The target was a histidine kinase from Gammaproteobacteria, possibly a single domain of it.

Target sequence: MNQPLPQRPENTDGPAVVDSPLTDAECQARKAEFLAMLSHELRTPLSVIKLYVEAIQDGMYDNQDLAFARLDAKFQEFEHLMDELLQRGKE

Starting nanobody, numbered sequentially along the chain: QVQLVETGGGLVQAGGSLRLSCAASGNIFRINIMGWYRQAPGKQRELVAAITSGGNTVYADSVQGRFTISRDNAKNAVYLQMNSLTPEDTAVYFCNAEVEPPDDPDSLYDYWGQGTQVTVSS

Co-folded model of the target and the binder:
Amino acid sequence: MNQPLPQRPENTDGPAVVDSPLTDAECQARKAEFLAMLSHELRTPLSVIKLYVEAIQDGMYDNQDLAFARLDAKFQEFEHLMDELLQRGKE
Amino acid sequence: QVQLVETGGGLVQAGGSLRLSCAASGNIFRINIMGWYRQAPGKQRELVAAITSGGNTVYADSVQGRFTISRDNAKNAVYLQMNSLTPEDTAVYFCNAEVEPPDDPDSLYDYWGQGTQVTVSS
């Protein structure tokens, strides 16, 4: 209803939507969720970087400058994604 | 000129399996990396899995344990075995290859297939 806490409000006055401060437990739960999301979203691009490192170590590329340019591009993609995800965490 | 041709897409029930194949042909000295990407309606194309000529692999977190990439270097082909499919796997799947051409050893080129539709119904 009209101004409420749910409730009513005249005093209402309040009520009835009040954004209470998060408890310490709720704040820690939100931080844990954000960290889990970061870990999940960053794992795939990090694995791609590792794939290119392993390929270079195994001698797959004859031209080392091209190999490291490809690896650098994958690092740049990773950094870009990390910046985007951290921007989402700033609310 | 390099062409990648995907086959094996189609309609399947949730929990089912499909096997995608992709063969590369044309002006190829060596294929370093082959992979599968997918794009669902309204979403950006995302990596599904990739494999190097030496057999090292990477998988997207969402498909780890359900999908298996493999390749046949002699045939210039890559495969994706997709098990335990869910409606969230519905997308167009694209084959990708990083190719070294015979005439320019200082270049690496990325080629893409036309894509094959995978539809998983509930």
């Amino acid at each position: 209803m009209n101004q409420p806490l749910p409730q009513r409000p005249e005093n209402t006055d309040g009520p009835a939507v009040v954004d209470s401060p998060l408890t310490d437990a709720e704040c820690q739960a939100r931080k844990a969720e954000f960290l889990a999301m970061l870990s999940h979203e960053l794992r795939t691009p990090l694995s791609v970087i590792k794939l290119y490192v392993e390929a270079i170590q195994d001698g797959m590329y004859d031209n080392q400058d091209l190999a490291f340019a490809r690896l650098d591009a994958k690092f740049q993609e990773f950094e870009h994604l990390m910046d985007e995800l951290l921007q989402r965490g700033k609310e | 000129q390099v062409q990648l041709v995907e086959t094996g897409g189609g309609l399947v029930q949730a929990g089912g399996s499909l096997r995608l194949s992709c063969a590369a042909s044309g002006n190829i000295f060596r294929i370093n990396i082959m992979g599968w990407y997918r794009q669902a309606p309204g979403k950006q194309r995302e990596l599904v899995a990739a494999i190097t000529s030496g057999g090292n692999t990477v998988y997207a977190d969402s498909v780890q344990g359900r999908f298996t990439i493999s390749r046949d270097n002699a045939k210039n082909a890559v495969y994706l075995q997709m098990n335990s499919l869910t409606p969230e796997d519905t997308a167009v799947y694209f084959c990708n290859a990083e190719v070294e051409p015979p005439d320019d050893p200082d270049s690496l080129y990325d080629y893409w297939g036309q894509g094959t539709q995978v539809t998983v119904s509930s």

All structures and binding effects described here were predicted, not measured.

The first round combined the binder replacements p.Arg30Glu, p.Thr57Ser and p.Leu108Trp. Arg30, in CDR1, had formed a salt bridge with target Asp62, and Thr57, in CDR2, had grazed target Leu51. Leu108, in CDR3, had rested against the target's Tyr61, Leu66 and Arg70, with a backbone hydrogen bond to that arginine. The variant's predicted grip loosened, so the starting sequence remained the best design so far. Ser57 still grazed Leu51, Glu30 lay against target Met60 without the salt bridge, and Trp108 touched Met60, Tyr61 and Leu66 but not Arg70. Either lost polar link could have contributed.

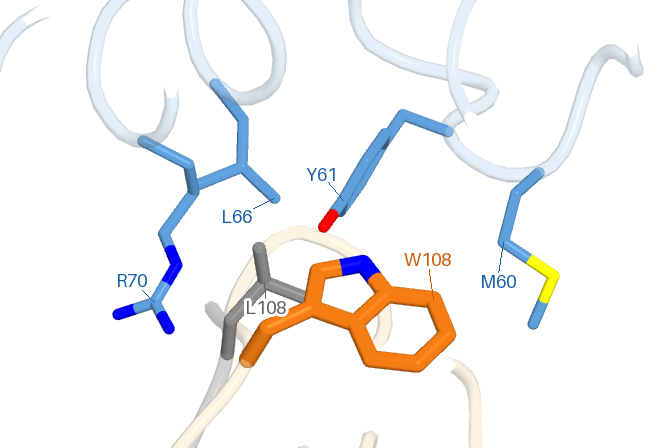
Binder p.Leu108Trp near target Met60, Tyr61, Leu66 and Arg70, with the old side chain gray, the new one orange and target residues blue. Each close-up shows one of several predicted models, with close polar atoms joined by dashes; a bond that most other predictions lack is treated as absent in the text.

Round two tried p.Glu98Asp, p.Asp106Ser and p.Leu108Ser, all in CDR3. Glu98 had nestled against target Tyr61 and Arg70, hydrogen bonding to the former and pairing with the charge of the latter. Asp106 had hydrogen bonded to target Asn63, and Leu108 had covered the neighboring patch. This binder was predicted to bind far more weakly and was dropped. It could not be placed reliably on the target. Shortening all these side chains may have left too little reach and nonpolar surface.

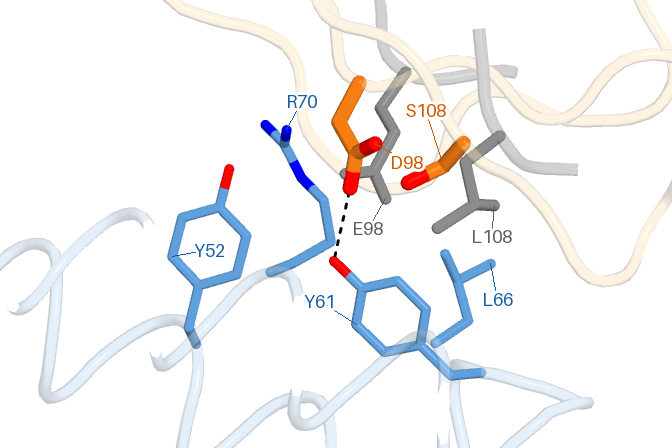
Binder p.Glu98Asp and p.Leu108Ser with target Tyr52, Tyr61, Leu66 and Arg70.

Round three made p.Tyr59Met, p.Glu98Val and p.Asp106Asn. Tyr59, in CDR2, had only brushed target Thr44, while Glu98 had engaged target Tyr61 and Arg70, and Asp106 target Asn63. Predicted affinity fell sharply, and the set was discarded. No dependable model of the complex emerged. Valine can supply neither glutamate's charge nor its hydrogen bonds, making it a plausible but unproven culprit.

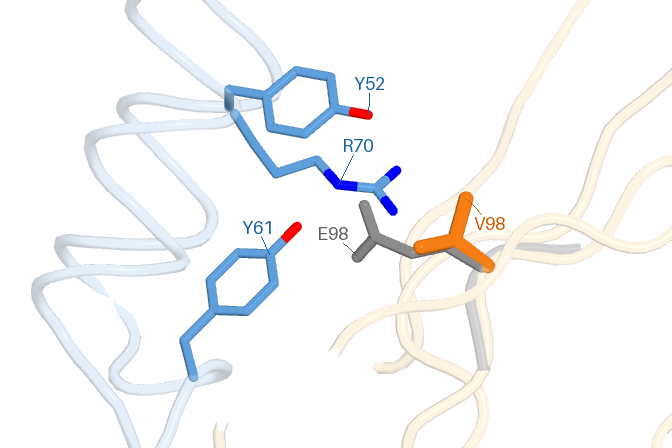
Binder p.Glu98Val, laid onto the earlier design's pose, with target Tyr52, Tyr61 and Arg70.

Round four brought p.Asn32Asp, p.Thr57His and p.Asp110Glu. Asn32, in CDR1, had leaned on target Met60 and Tyr61, Thr57 had skimmed target Leu51, and Asp110, in CDR3, had formed a salt bridge with target Arg70. Carrying these, the binder was probably weaker in the prediction, and it was not kept. His57 remained peripheral. Asp32 gained a hydrogen bond to Tyr61 and, like binder Glu100, a salt bridge to Arg70. However, Glu110 made no lasting contact and binder Glu98 lost Tyr61, suggesting that new charge pairs did not make up for the original arrangement.

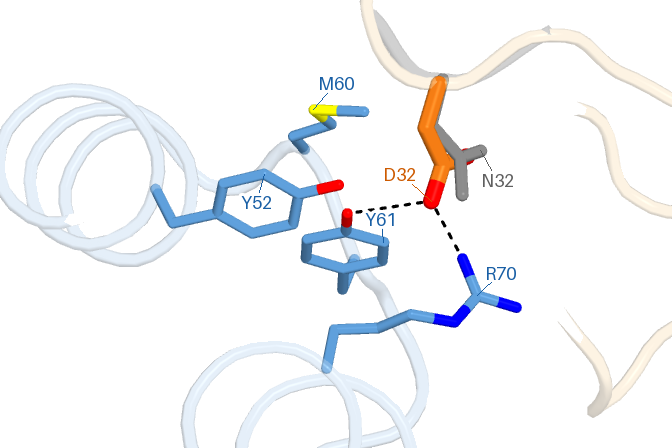
Binder p.Asn32Asp, with the old binder laid onto the new pose, near target Tyr52, Met60, Tyr61 and Arg70.

Round five tested p.Asn32Trp, p.Ile33Leu and p.Tyr109Ile. In CDR1, Asn32 had touched target Met60 and Tyr61, and Ile33 target Tyr52 and Met60; Tyr109, in CDR3, had just reached target Arg70. Under these replacements the modelled interface became weaker, so they were set aside. Trp32 lay on the target's Tyr61, Leu66 and Ala67, Leu33 shifted to target Leu51, and Ile109 had no consistent partner. Both CDR1 positions had left Met60, and binder Glu98 again lost Tyr61, perhaps because the reshaped loop sat differently.

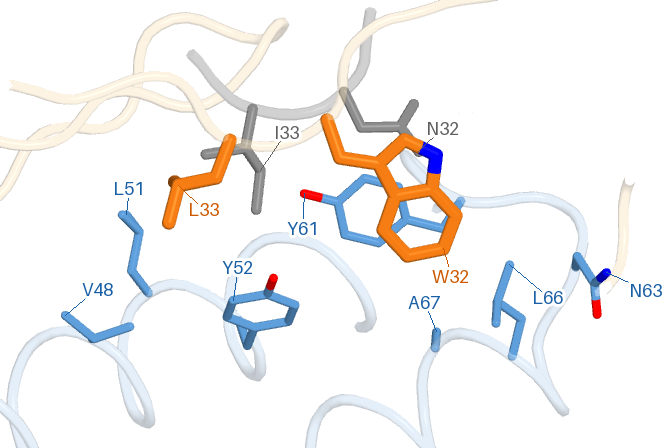
Binder p.Asn32Trp and p.Ile33Leu among target residues including Leu51, Tyr52, Tyr61, Leu66 and Ala67.

In round six, p.Ile33Pro alone altered the side chain that had fitted against target Tyr52 and Met60. It made predicted binding much weaker and was rejected. The binder found no convincing placement. Proline offers less nonpolar reach than isoleucine and constrains the backbone, either of which might have spoiled the fit.

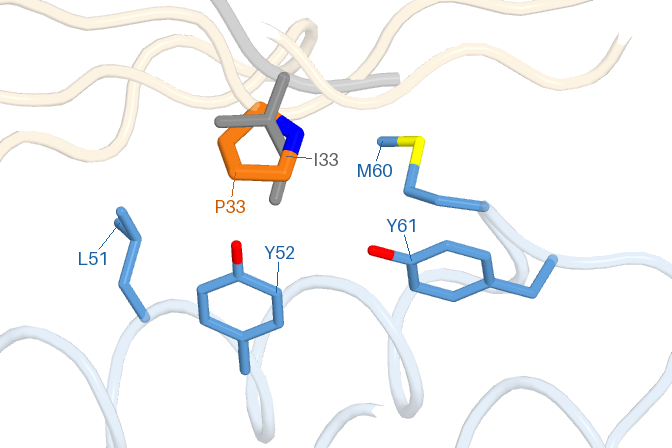
Binder p.Ile33Pro with target Leu51, Tyr52, Met60 and Tyr61.

Round seven introduced p.Asp110Pro, where the aspartate had paired with target Arg70. The predicted grip loosened greatly, leaving the starting design in place. The binder's position on the target was uncertain. Proline removed the charge and may also have distorted the base of CDR3. Since glutamate had not held this salt bridge in round four, geometry probably mattered as well as charge.

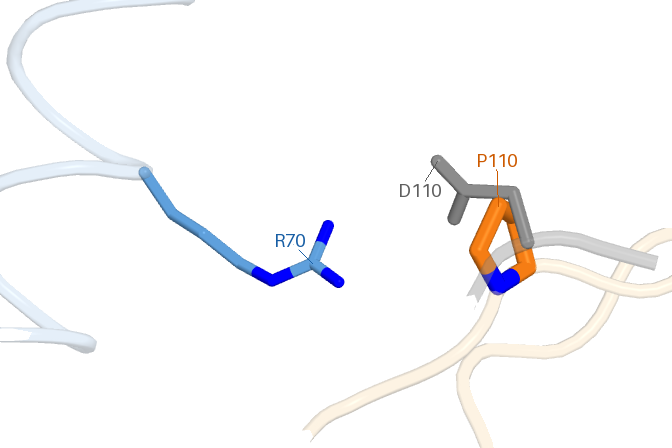
Binder p.Asp110Pro with target Arg70.

Round eight evaluated p.Pro105Phe, at a CDR3 position that had only skirted target Asn63 and Leu66. This binder was predicted to bind more strongly and became the best design so far. Phe105 itself stayed just as marginal. Elsewhere, binder Glu100 gained packing on target Tyr61 and a hydrogen bond to the backbone of target Asp62, binder Arg30 settled against Asp62, and binder Asp106 released Asn63. The benefit was probably indirect, with the loop seating differently once the proline was gone.

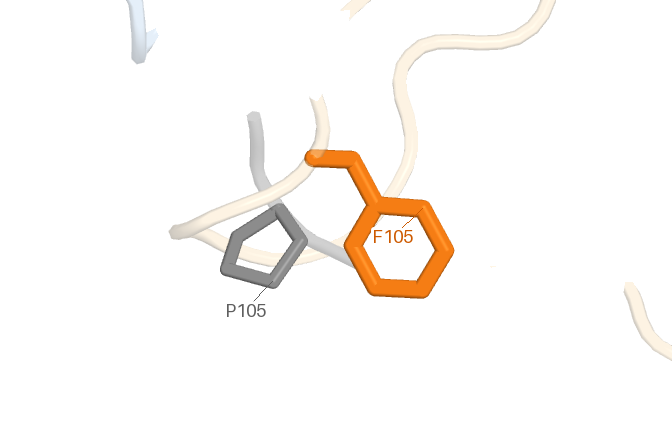
Binder p.Pro105Phe, with the old binder laid onto the new pose and no target residue close enough to draw.

Round nine added p.Asn56Ser in CDR2, where the asparagine had hydrogen bonded to target Asp58. Predicted affinity stayed about level with the best design so far, and the replacement was not adopted. The shorter serine lost that bond and only brushed target Leu51 and Glu54. The bond was apparently worth little, as is common where water can substitute.

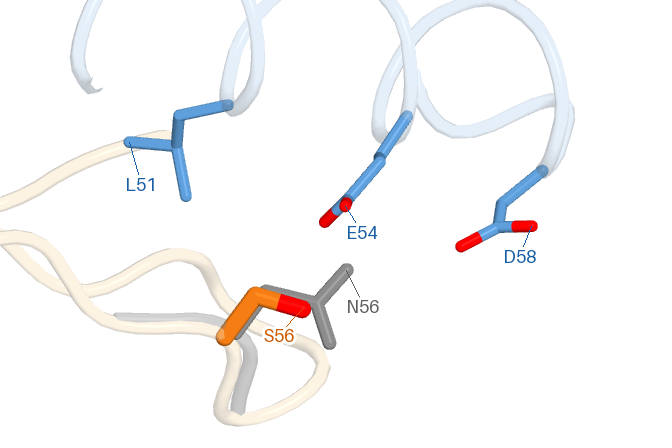
Binder p.Asn56Ser with target Leu51, Glu54 and Asp58.

Round ten tried p.Asp106Asn on its own; by then the aspartate had only slight contact with target Leu66. Carrying it, the binder was expected to be weaker, and Asp106 stayed. Asn106 restored the hydrogen bond to target Asn63, but packing was lost between binder Arg30 and target Asp62, binder Ile33 and target Met60, and binder Glu100 and target Tyr61. The loop may have slipped back toward its earlier seating, trading useful packing for that bond.

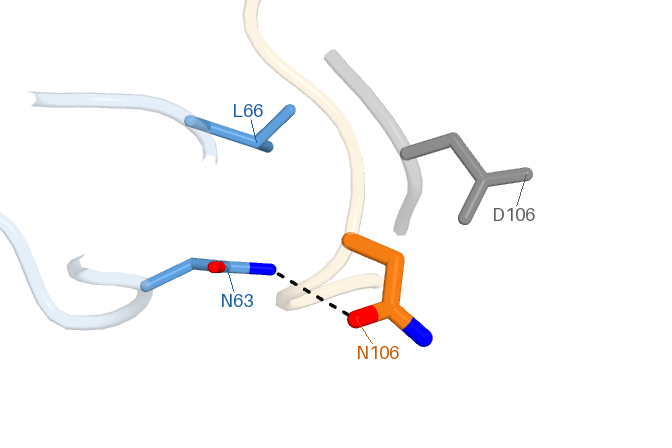
Binder p.Asp106Asn, with the old binder laid onto the new pose, near target Asn63 and Leu66.

Round eleven made p.Glu98Trp. The glutamate had been hydrogen bonding to target Tyr52 and Tyr61 while salt bridging to target Arg70. Under this replacement the predicted interface became far weaker, and it was abandoned. No trustworthy pose was found. A bulky, neutral ring presumably could not stand in for a carboxylate among tyrosine hydroxyls and an arginine.

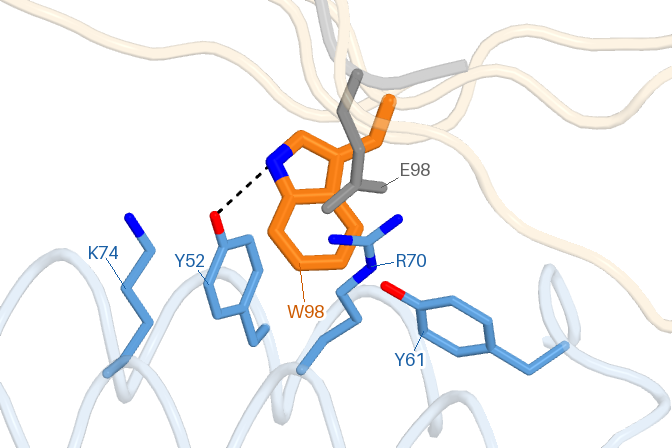
Binder p.Glu98Trp with target Tyr52, Tyr61, Arg70 and Lys74.

Round twelve turned to p.Leu108Tyr, where leucine had sat against target Tyr61, Leu66 and Arg70. This made computed binding much weaker, so leucine was retained. The complex could not be modelled with confidence. A flat ring with a polar tip may have suited the patch poorly, although bulk alone was no explanation, since the tryptophan variant had still docked.

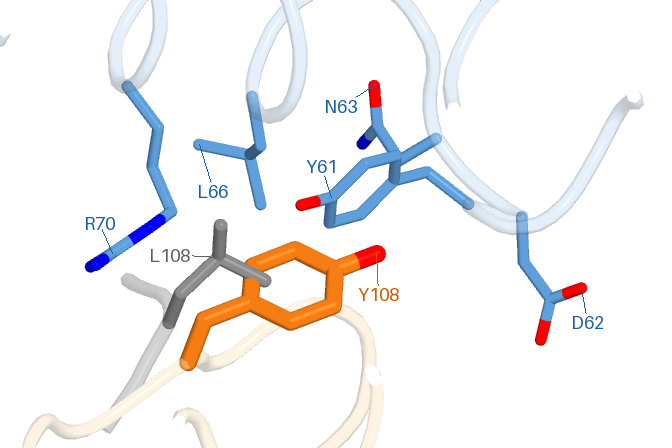
Binder p.Leu108Tyr with target Tyr61, Asp62, Asn63, Leu66 and Arg70.

Round thirteen combined p.Asn32Leu, p.Glu100Thr and p.Leu108Met. Asn32 had contacted target Met60 and Tyr61, and Leu108 its usual patch. Glu100, in CDR3, had lain against target Tyr61 and Asp62 and hydrogen bonded to the backbone of Asp62 and Asn63, despite the nearby like charge. The predicted grip loosened markedly, and nothing was carried forward. Leu32 and Met108 kept their predecessors' partners, whereas Thr100 had no stable contact, and binder Ile33 lost Met60. Threonine's short reach was the likeliest cause, though it was not tested alone.

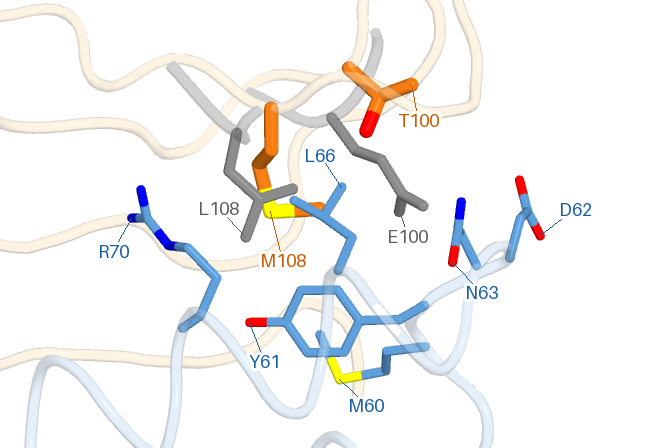
Binder p.Leu108Met and p.Glu100Thr with target Met60, Tyr61, Asp62, Asn63, Leu66 and Arg70.

Round fourteen evaluated p.Arg30Asn, p.Asn32Lys and p.Phe105Glu. Arg30 had bridged to target Asp62 and hydrogen bonded to the backbone of target Met60, Asn32 had rested on Met60 and Tyr61, and Phe105 had grazed target Asn63 and Leu66. This binder was predicted to bind more strongly and became the best design so far. Asn30 disengaged, but Lys32 took over the bond to the Met60 backbone while keeping asparagine's packing, a job suited to a long chain ending in an amine. Glu105 remained marginal. Binder Glu98 gained packing on target Tyr52, and binder Pro101 on Leu66. No single replacement could be credited, but neither Arg30's salt bridge nor Phe105's ring appeared essential.

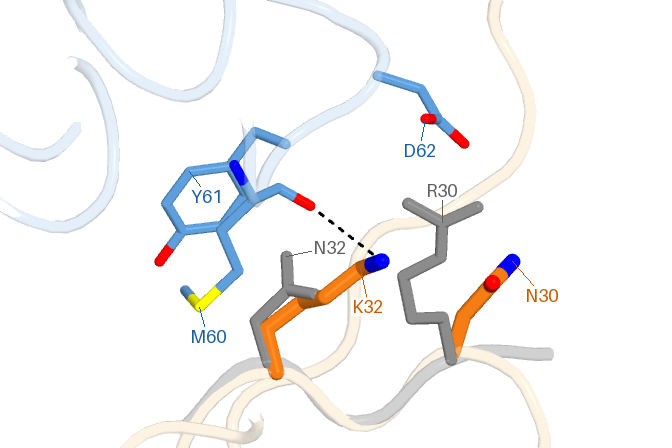
Binder p.Asn32Lys and p.Arg30Asn with target Met60, Tyr61 and Asp62.

Round fifteen tested p.Leu108Asn. Leucine had covered target Tyr61, Leu66 and Arg70, with a backbone hydrogen bond to Arg70. Predicted affinity fell, and the replacement was not kept. Asn108 made no persistent contact, binder Glu98 lost its packing on Tyr61, and binder Pro101 left Leu66. New contacts, including binder Glu100 on Leu66 and binder Tyr109 on Arg70, did not compensate. A polar amide was probably a poor match for this largely nonpolar surface.

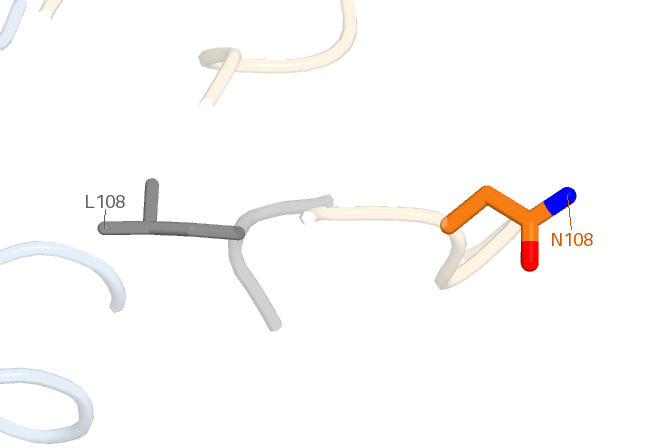
Binder p.Leu108Asn, with the old binder laid onto the new pose and no target residue near enough to draw.

Round sixteen isolated p.Glu98Asp. Glutamate had packed against target Tyr52, Tyr61 and Arg70, hydrogen bonding to the tyrosines and salt bridging to the arginine. Carrying aspartate, the binder was expected to be far weaker, so Glu98 stayed. Asp98 kept the hydrogen bonds but lost Arg70 and the packing on Tyr61, while binder Ile33 lost target Met60 and binder Val58 lost target Val48. With the same charge but one methylene fewer, aspartate was apparently too short to span the site.

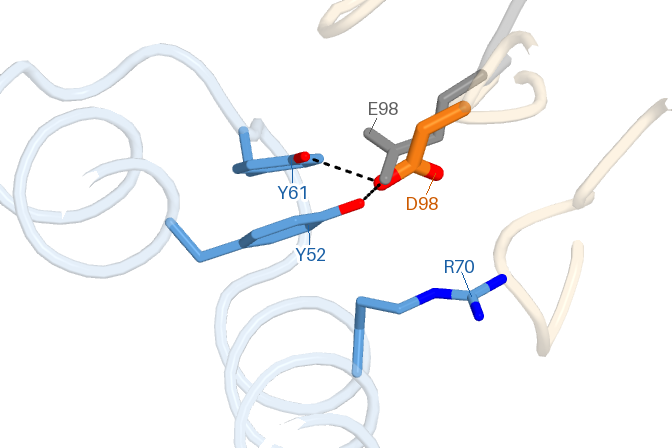
Binder p.Glu98Asp with target Tyr52, Tyr61 and Arg70.

The best design overall came from round fourteen and differed from the start by p.Arg30Asn, p.Asn32Lys and p.Pro105Glu. It was predicted to bind far more strongly than the start, with a confidently modelled interface.

Final sequence: QVQLVETGGGLVQAGGSLRLSCAASGNIFNIKIMGWYRQAPGKQRELVAAITSGGNTVYADSVQGRFTISRDNAKNAVYLQMNSLTPEDTAVYFCNAEVEPPDDEDSLYDYWGQGTQVTVSS

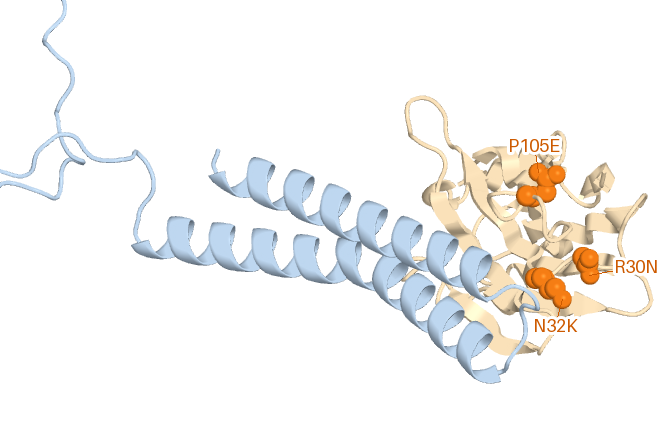
The final complex, with the target pale blue, the binder pale orange and side chains differing from the start as orange spheres.

The predictions favored a binder organized around the target's Tyr61 and Arg70. Binder position 98 needed glutamate's charge and length to join Arg70 to Tyr52 and Tyr61. Position 108 did best with leucine against target Tyr61, Leu66 and Arg70, and position 110 with aspartate facing Arg70. Isoleucine at 33 suited target Tyr52 and Met60. On less direct evidence, lysine at 32 and glutamate at 100 suited the backbone of the target loop from Met60 to Asn63. Binder Thr52 and Val58 on target Leu51, and framework Asp61 on target His40 and Arg43, also carried the interface but were never varied.

The predictions argued against shortening or neutralizing Glu98, putting aromatic or small polar residues at 108, and placing proline at 33 or 110. Both improved designs lacked proline at 105, where very different side chains served. Added hydrogen bonds or salt bridges were not favored when they came at the expense of packing on the target's Met60 and Tyr61.